Substitutions in a nanobody against a Catalinimonas alkaloidigena OmpA family protein

The nanobody covered a largely helical surface of this OmpA family protein, where aromatic side chains lay beside lysines and aspartates, bordered by loops and a strand. All structures and binding effects were computed and would require experimental confirmation.

Target sequence: MGIFQFVLMVSLWFSGGKQGEAKVPTNRSDAMPIVEFQYGTTDLTEAGEQTLGQLGNYLRDSLDPAHFRFVLYSEISEKELKQDQFLDYKRCKVVIDALKKTGVESDLFMMRDSYVNNSIKASGVMYYVMGE

Starting nanobody: QVQLVESGGGLVQAGGSLRLSCAASGFTLKDYLPAWYRQAPGKEREWVAAIDGDGYLTRYADSVKGRFTISRDNAKNTVYLQMNSLKPEDTAVYYCNVQPVYSSRGGLQYWGQGTQVTVSA

Predicted structure:
């Protein structure tokens, strides 16, 4: 996956006729670990399960959907997407489903377009908090 | 038995609209990712649109973005494809597809038999 496809995916996130949308954070590695998945699947690694548990605790205790959104996106390889062109979206749904089971409110979540990176050592779901 | 049945195809003039339906029976769409594909004569089958059970995941091929809208009605266990501003290039057999979201489910895909869409100039 090259720079062109990365730009295209980011452009899809920012494109459209919507004005006044909340700013997207510029730091993709902010503080929180990736929710890691086993290569080419929607199965979590042990590290991913641990991260997801910690995230659930944080989200239940810390965020009010009236003022914040939890934004998810996949960091994923082109090779994985060629095997399953929807793997990125499926992984986000797995994370959301798991968080909802722990009591996190369902209207907290937003998804954005995936970040495709062919040099990644671990693929999974990235996240950040977006304020009003 | 698992079954997907497409309907709503037909002949329409360029610029017109059609609404395709895909009714699922023998399972619920909840843990699946429904999608539409199409295949024009002499071409490979291509993906058109996808949606999940919660509606958070909609995705479109570039060639149809802004013209087609995928949706679902969970009470009817049915997926729809609203096709607006149709072009002759959209002429194809349209297929409904479902695949599991969770890898641990063992991933058989299911396909309908297709519905013909023909767009005249």
């Amino acid at each position: 996956m090259g720079i062109f496809q990365f730009v295209l995916m980011v452009s899809l996130w920012f494109s459209g006729g919507k004005q006044g949308e909340a700013k997207v954070p510029t730091n993709r590695s902010d503080a929180m670990p990736i929710v890691e998945f086993q290569y080419g699947t929607t199965d979590l690694t042990e590290a991913g399960e641990q991260t997801l548990g910690q995230l659930g605790n944080y989200l239940r205790d810390s965020l009010d959907p009236a003022h914040f959104r939890f934004v998810l996106y996949s960091e994923i390889s082109e090779k994985e997407l060629k095997q399953d062109q929807f793997l990125d979206y499926k992984r986000c749904k797995v994370v959301i489903d798991a968080l909802k089971k722990t009591g996190v409110e369902s209207d907290l979540f937003m998804m954005r377009d995936s970040y495709v990176n062919n040099s990644i050592k671990a693929s999974g779901v990235m996240y950040y908090v977006m304020g009003e | 038995q698992v079954q997907l049945v497409e309907s709503g195809g037909g002949l329409v003039q360029a610029g017109g609209s059609l609404r395709l339906s895909c009714a699922a029976s023998g399972f619920t769409l909840k843990d699946y990712l429904p999608a539409w594909y199409r295949q024009a004569p002499g071409k490979e089958r291509e993906w058109v649109a996808a949606i999940d059970g919660d509606g958070y995941l909609t995705r479109y091929a570039d060639s149809v973005k802004g013209r087609f809208t995928i949706s679902r009605d969970n009470a009817k266990n049915t997926v729809y494809l609203q096709m607006n501003s149709l072009k002759p290039e959209d002429t194809a057999v349209y297929y409904c597809n479902v695949q599991p979201v969770y890898s641990s489910r063992g991933g058989l895909q299911y396909w309908g038999q297709g519905t013909q869409v023909t767009v005249s100039a």

Numbering ran sequentially along each chain rather than by an antibody scheme. Every substitution was in the nanobody, and each variant was compared with the parent, the best design up to that point.

Variant 1. Changing aspartate 52 to glycine and leucine 57 to asparagine, both in CDR2, produced weaker predicted binding. Asp52 had rested against the target's Lys93, and Leu57 against its Tyr89 and Met111. The variant could not be placed reliably, leaving its contacts unknown.

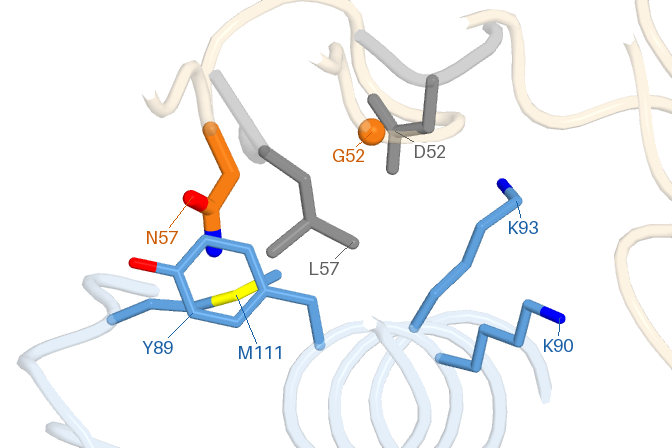
Gly52 and Asn57 overlaid on the parent's pose near target Tyr89, Lys93 and Met111, with old side chains gray, new ones orange and target residues blue. The close-ups each come from a single predicted structure, whose polar contacts are dashed; the text goes by what most predictions agree on, which may be fewer bonds.

Variant 2. Against the parent, leucine 57 to phenylalanine was predicted to give a better binder. The ring kept the target's Tyr89 but lost Met111, while neighboring binder Tyr56 gained packing on target Ile96 and Phe109. The benefit may therefore have been partly indirect. This variant became the parent.

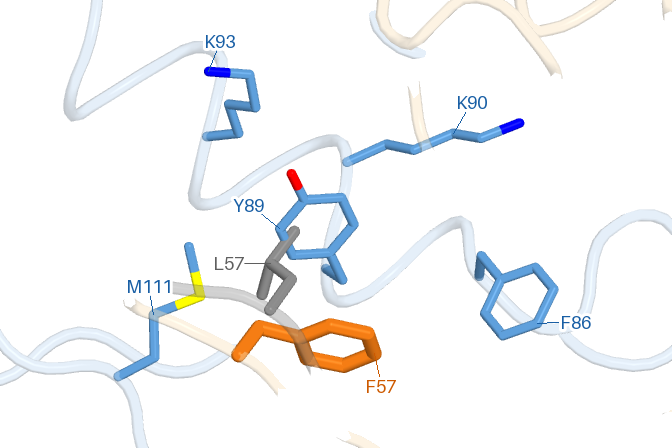
Leucine 57 to phenylalanine, near target Phe86, Tyr89 and Met111.

Variant 3. The change of phenylalanine 57 to asparagine was computed to destabilize binding. Asn57 touched the target's Tyr89 and Met111 and added a backbone hydrogen bond to Tyr89, but binder Tyr56 lost target Phe109. A small polar amide probably suited this nonpolar patch poorly.

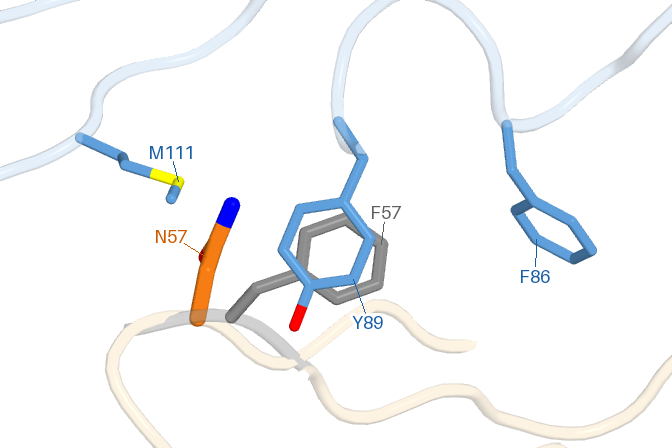
Phenylalanine 57 to asparagine, near target Phe86, Tyr89 and Met111.

Variant 4. Changing valine 101 to threonine and serine 103 to valine, in CDR3, left predicted binding essentially unaltered. Thr101 kept the target's Lys93 but lost Lys90, while Val103 packed on target Thr42, which serine had only grazed. The effects may have offset each other, and the parent was retained.

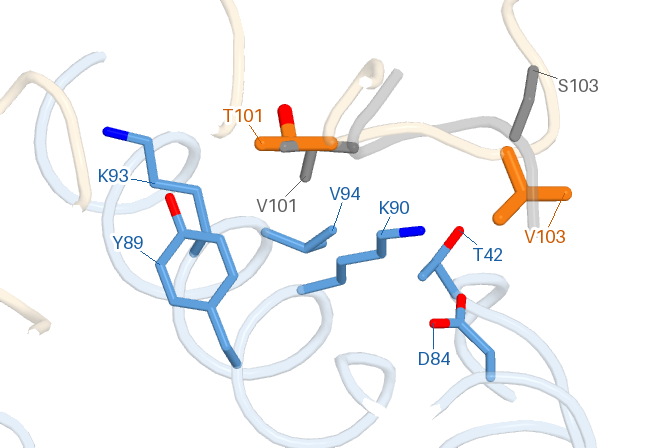
Thr101 and Val103, near target Thr42, Lys90 and Lys93.

Variant 5. Tyrosine 56 to phenylalanine, in CDR2, was predicted to leave the binder about as good as the parent. Hydrogen bonds to the target's Lys100 and Ser106 backbone disappeared, as did contact with Phe109, but the ring still covered Ile96 and Met111. The hydroxyl thus appeared dispensable.

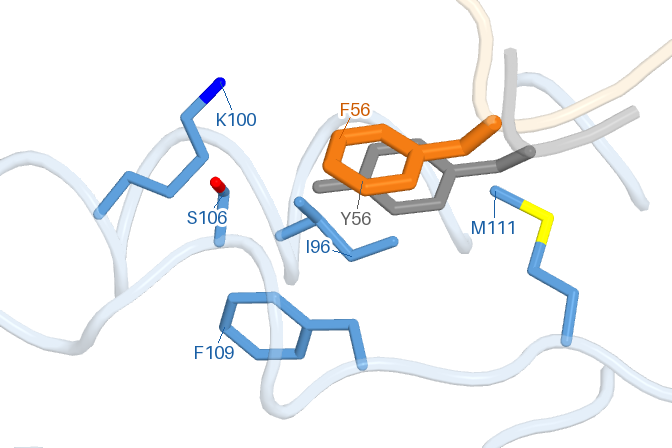
Tyrosine 56 to phenylalanine, near target Ile96, Lys100, Ser106 and Met111.

Variant 6. The pairing of aspartate 52 to asparagine with phenylalanine 57 to serine was computed to be strongly destabilizing for binding. Both original residues had packed against the target's Tyr89. No dependable arrangement emerged, and the loss could not be assigned to either substitution.

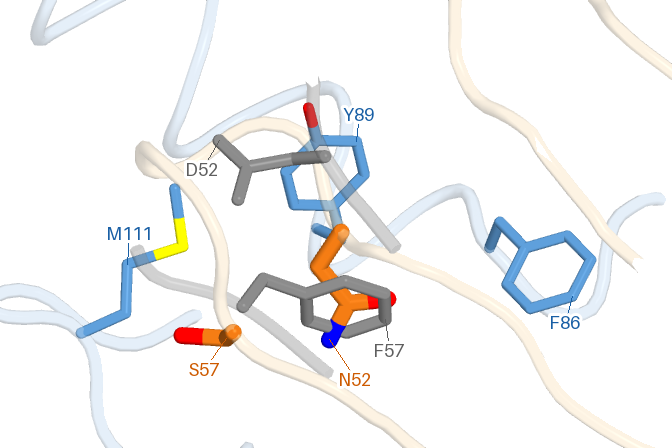
Asn52 and Ser57 overlaid on the parent's pose, near target Phe86, Tyr89 and Met111.

Variant 7. Changing leucine 33 to phenylalanine in CDR1 and valine 101 to isoleucine produced weaker predicted binding. Position 33 still met the target's Phe86 and Tyr89, and position 101 its Lys90 and Lys93. The larger side chains found no new partners and may have crowded the interface.

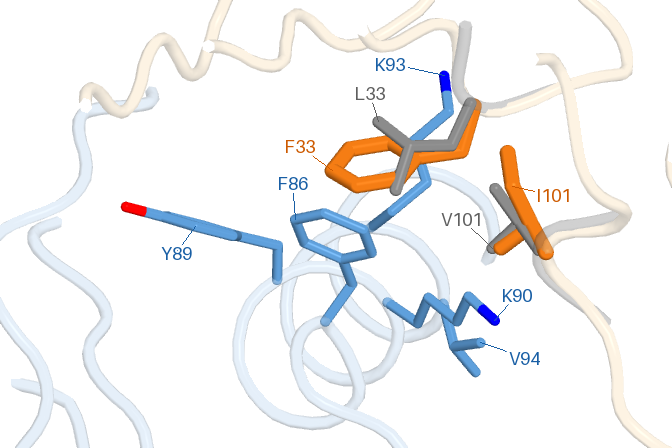
Phe33 and Ile101, near target Phe86, Tyr89, Lys90 and Lys93.

Variant 8. Alanine 50 to methionine in CDR2, with tyrosine 102 to phenylalanine in CDR3, was predicted to give a much poorer binder. Ala50 had sat against the target's Phe86, while Tyr102 had packed on its Val94 and Asp97 and hydrogen-bonded to Asp97. The variant's placement was uncertain, so crowding by methionine and loss of the hydroxyl both remained possible causes.

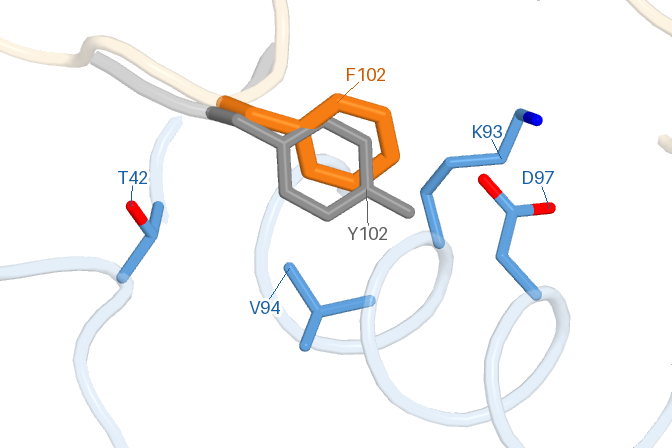
Tyrosine 102 to phenylalanine, near target Lys93, Val94 and Asp97.

Variant 9. The change of glutamine 99 to tryptophan, in CDR3, was computed to destabilize binding. Glutamine had packed against and hydrogen-bonded to the target's Lys90, whereas tryptophan lay on Phe86. Aromatic contact apparently did not replace an amide able to accept a hydrogen bond from lysine.

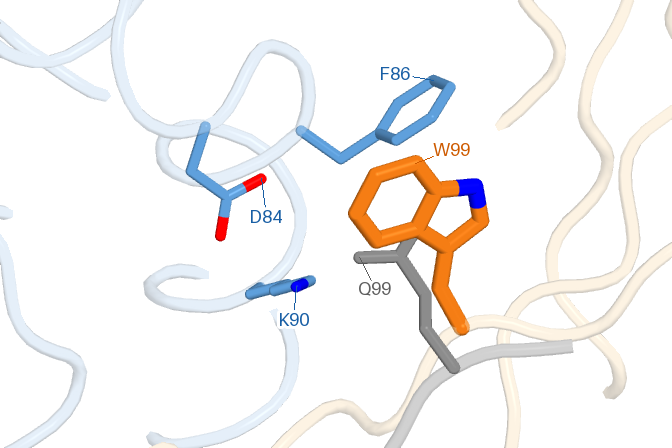
Glutamine 99 to tryptophan, near target Phe86 and Lys90.

Variant 10. Changing aspartate 54 to glutamate and threonine 58 to arginine, in CDR2, produced tighter predicted binding. Glu54, like aspartate, formed salt bridges with the target's Lys93 and Lys100 while lying near the similarly charged Asp97. Position 58 made no lasting contact with either side chain, and binder Phe57 gained target Phe86. These contacts did not single out either substitution, and both were carried forward.

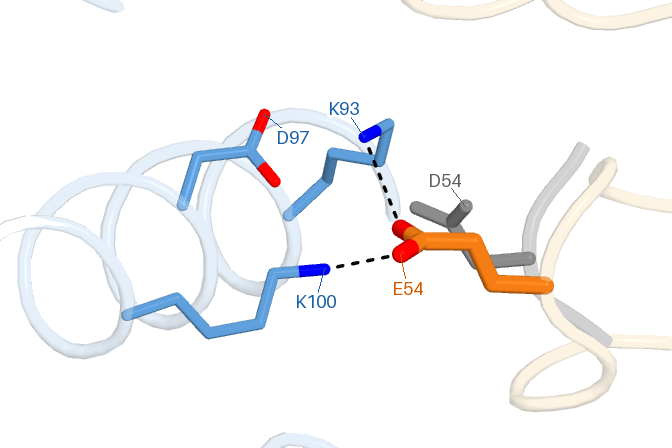
Aspartate 54 to glutamate, near target Lys93, Asp97 and Lys100.

Variant 11. Returning phenylalanine 57 to leucine was predicted to leave the binder about unchanged. Leucine kept the target's Tyr89 but lost Phe86. Phenylalanine's earlier advantage therefore seemed to depend on the surrounding sequence. Phe57 was retained.

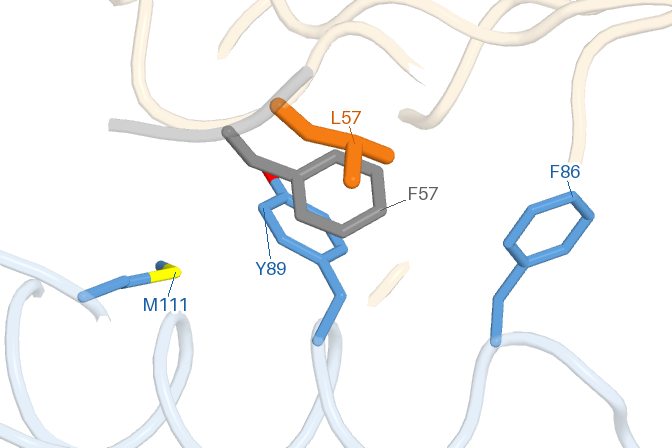
Phenylalanine 57 to leucine, near target Phe86, Tyr89 and Met111.

Variant 12. The change of proline 34 to methionine, in CDR1, was computed to stabilize binding. Neither residue contacted the target consistently, but binder Asp31 gained a salt bridge to target Lys93, and binder Val101 reached target Tyr89. Removing proline's backbone constraint may have let the loops settle differently. This variant became the parent.

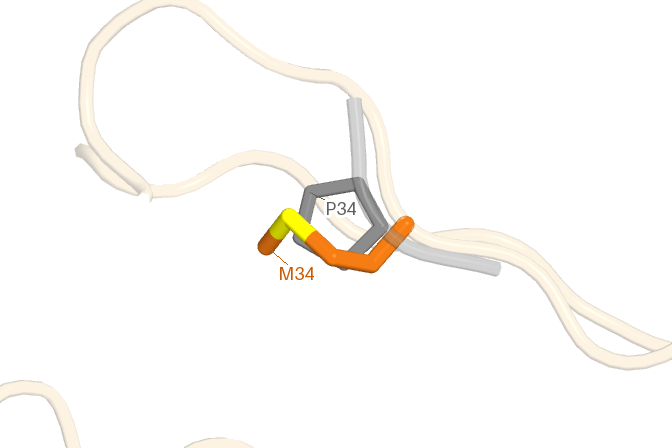
Proline 34 to methionine, with no target residue close enough to be drawn.

Variant 13. Serine 104 to glycine, in CDR3, produced essentially unaltered predicted binding. Serine had only brushed the target's Thr42, and glycine made no persistent contact, suggesting that this side chain contributed little.

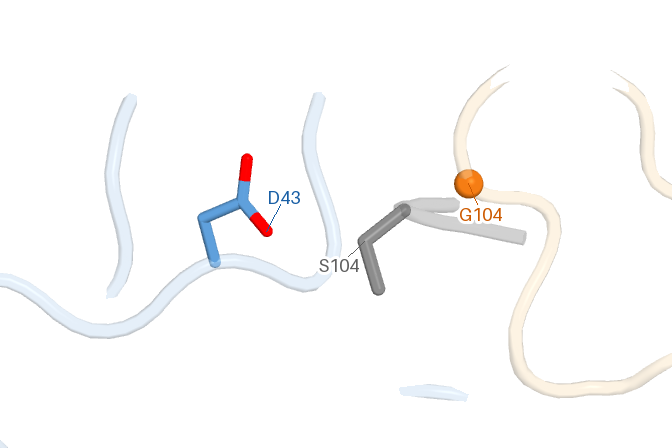
Serine 104 to glycine, near target Asp43.

Variant 14. Against the parent, returning glutamate 54 to aspartate was predicted to give a poorer binder. Aspartate kept the salt bridge to the target's Lys93 but lost Lys100, and binder Asp31 lost its bridge to Lys93. Aspartate had reached both lysines in earlier designs, so glutamate's extra methylene probably just made them easier to span.

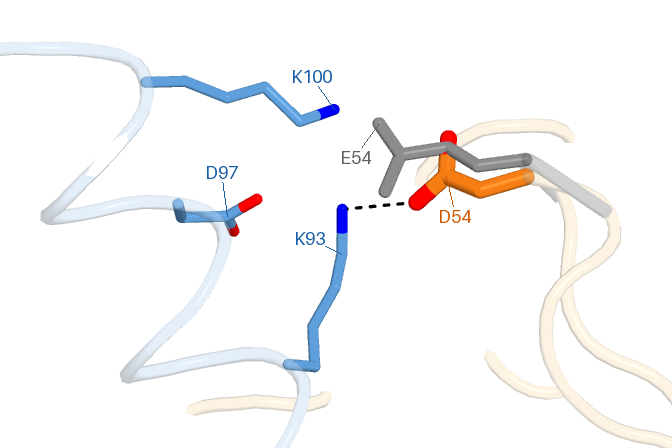
Glutamate 54 to aspartate, near target Lys93, Asp97 and Lys100.

Variant 15. Phenylalanine 57 to leucine, now alongside Met34, was computed to be roughly neutral for binding. Leucine again held the target's Tyr89 without Phe86, and binder Asp52 gained a hydrogen bond to Tyr89. Either hydrophobic side chain seemed adequate, and the parent was retained.

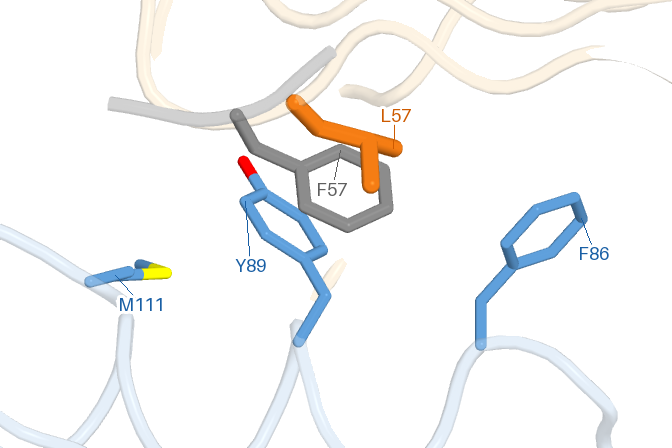
Phenylalanine 57 to leucine, beside target Phe86, Tyr89 and Met111.

Variant 16. Leucine 33 to methionine produced weaker predicted binding. Methionine added the target's Lys90 to the existing Phe86 and Tyr89 contacts, but binder Tyr56 lost target Ser106 and Phe109, and binder Val101 lost Tyr89. The longer side chain may have shifted the fit elsewhere.

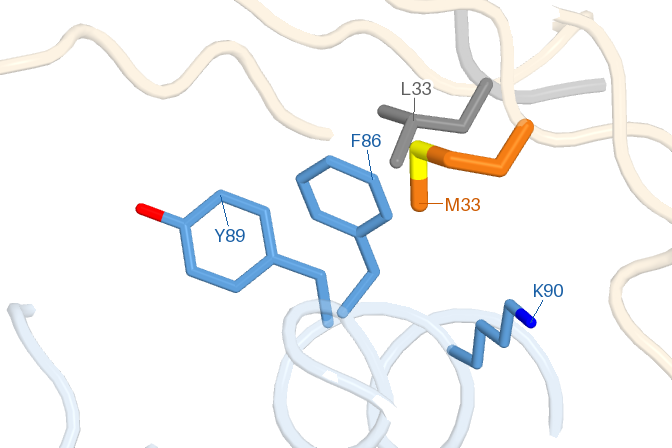
Leucine 33 to methionine, near target Phe86, Tyr89 and Lys90.

Variant 17. Serine 103 to methionine was predicted to leave the binder about as good as the parent. Serine had no stable partner, whereas methionine packed on the target's Thr41, Thr42, Asp84 and Leu87, with a backbone hydrogen bond to Thr42. Binder Arg105 also approached target Lys101, and their repulsion may have cancelled any gain. Ser103 was retained.

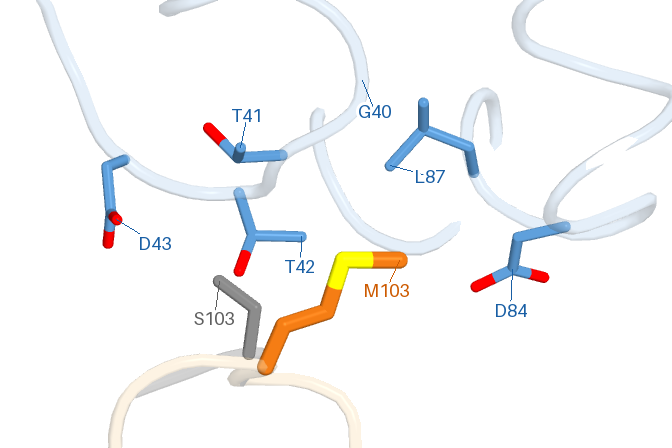
Serine 103 to methionine, near target Thr41, Thr42, Asp84 and Leu87.

Variant 18. The change of tyrosine 56 to serine was computed to destabilize binding. Serine lost the packing on the target's Ile96, Phe109 and Met111 and the hydrogen bond to its Ser106 backbone. Since phenylalanine had been tolerated, the ring was probably what mattered.

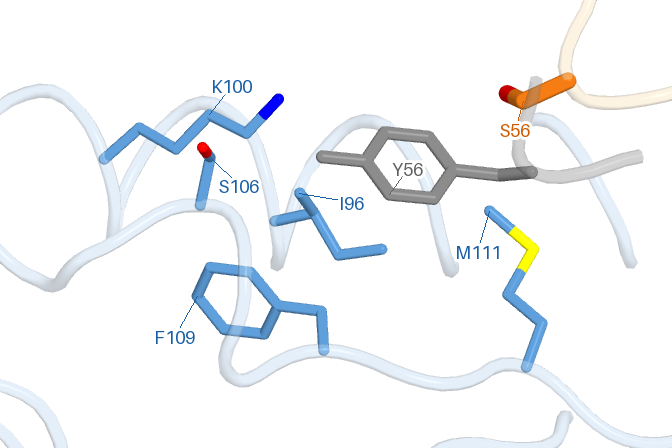
Tyrosine 56 to serine, near target Ile96, Ser106, Phe109 and Met111.

The best design overall was variant 12, carrying Met34, Glu54, Phe57 and Arg58. Its predicted binding was far better than that of the starting nanobody, although its modelled interface was only moderately certain.

Final nanobody: QVQLVESGGGLVQAGGSLRLSCAASGFTLKDYLMAWYRQAPGKEREWVAAIDGEGYFRRYADSVKGRFTISRDNAKNTVYLQMNSLKPEDTAVYYCNVQPVYSSRGGLQYWGQGTQVTVSA

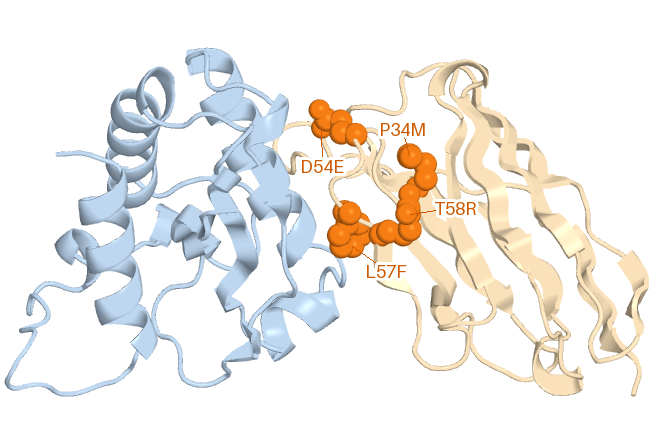
The final complex, with the target pale blue, the nanobody pale orange and side chains differing from the start as orange spheres.

The predictions favored hydrophobic cover for the target's Phe86 and Tyr89, supplied by binder Leu33 and phenylalanine or leucine at 57, with Trp47 and Ala50 alongside. They also favored an aromatic ring at binder position 56 over target Ile96 and Met111. The target's lysines were best met by binder Glu54, bridging Lys93 and Lys100, and Gln99, hydrogen-bonding to Lys90. Binder Arg59 paired with target Asp88, and binder Tyr102 with Asp97, though neither was tested alone. Methionine was preferred to proline at binder position 34, apparently for indirect reasons.

The predictions argued against small polar residues at binder positions 56 and 57, tryptophan at 99 and methionine at 33. Substitutions at 50, 52 and 102 occurred only in unfavorable pairs and warranted caution. Positions 103 and 104 tolerated change, but added contacts there brought no predicted gain.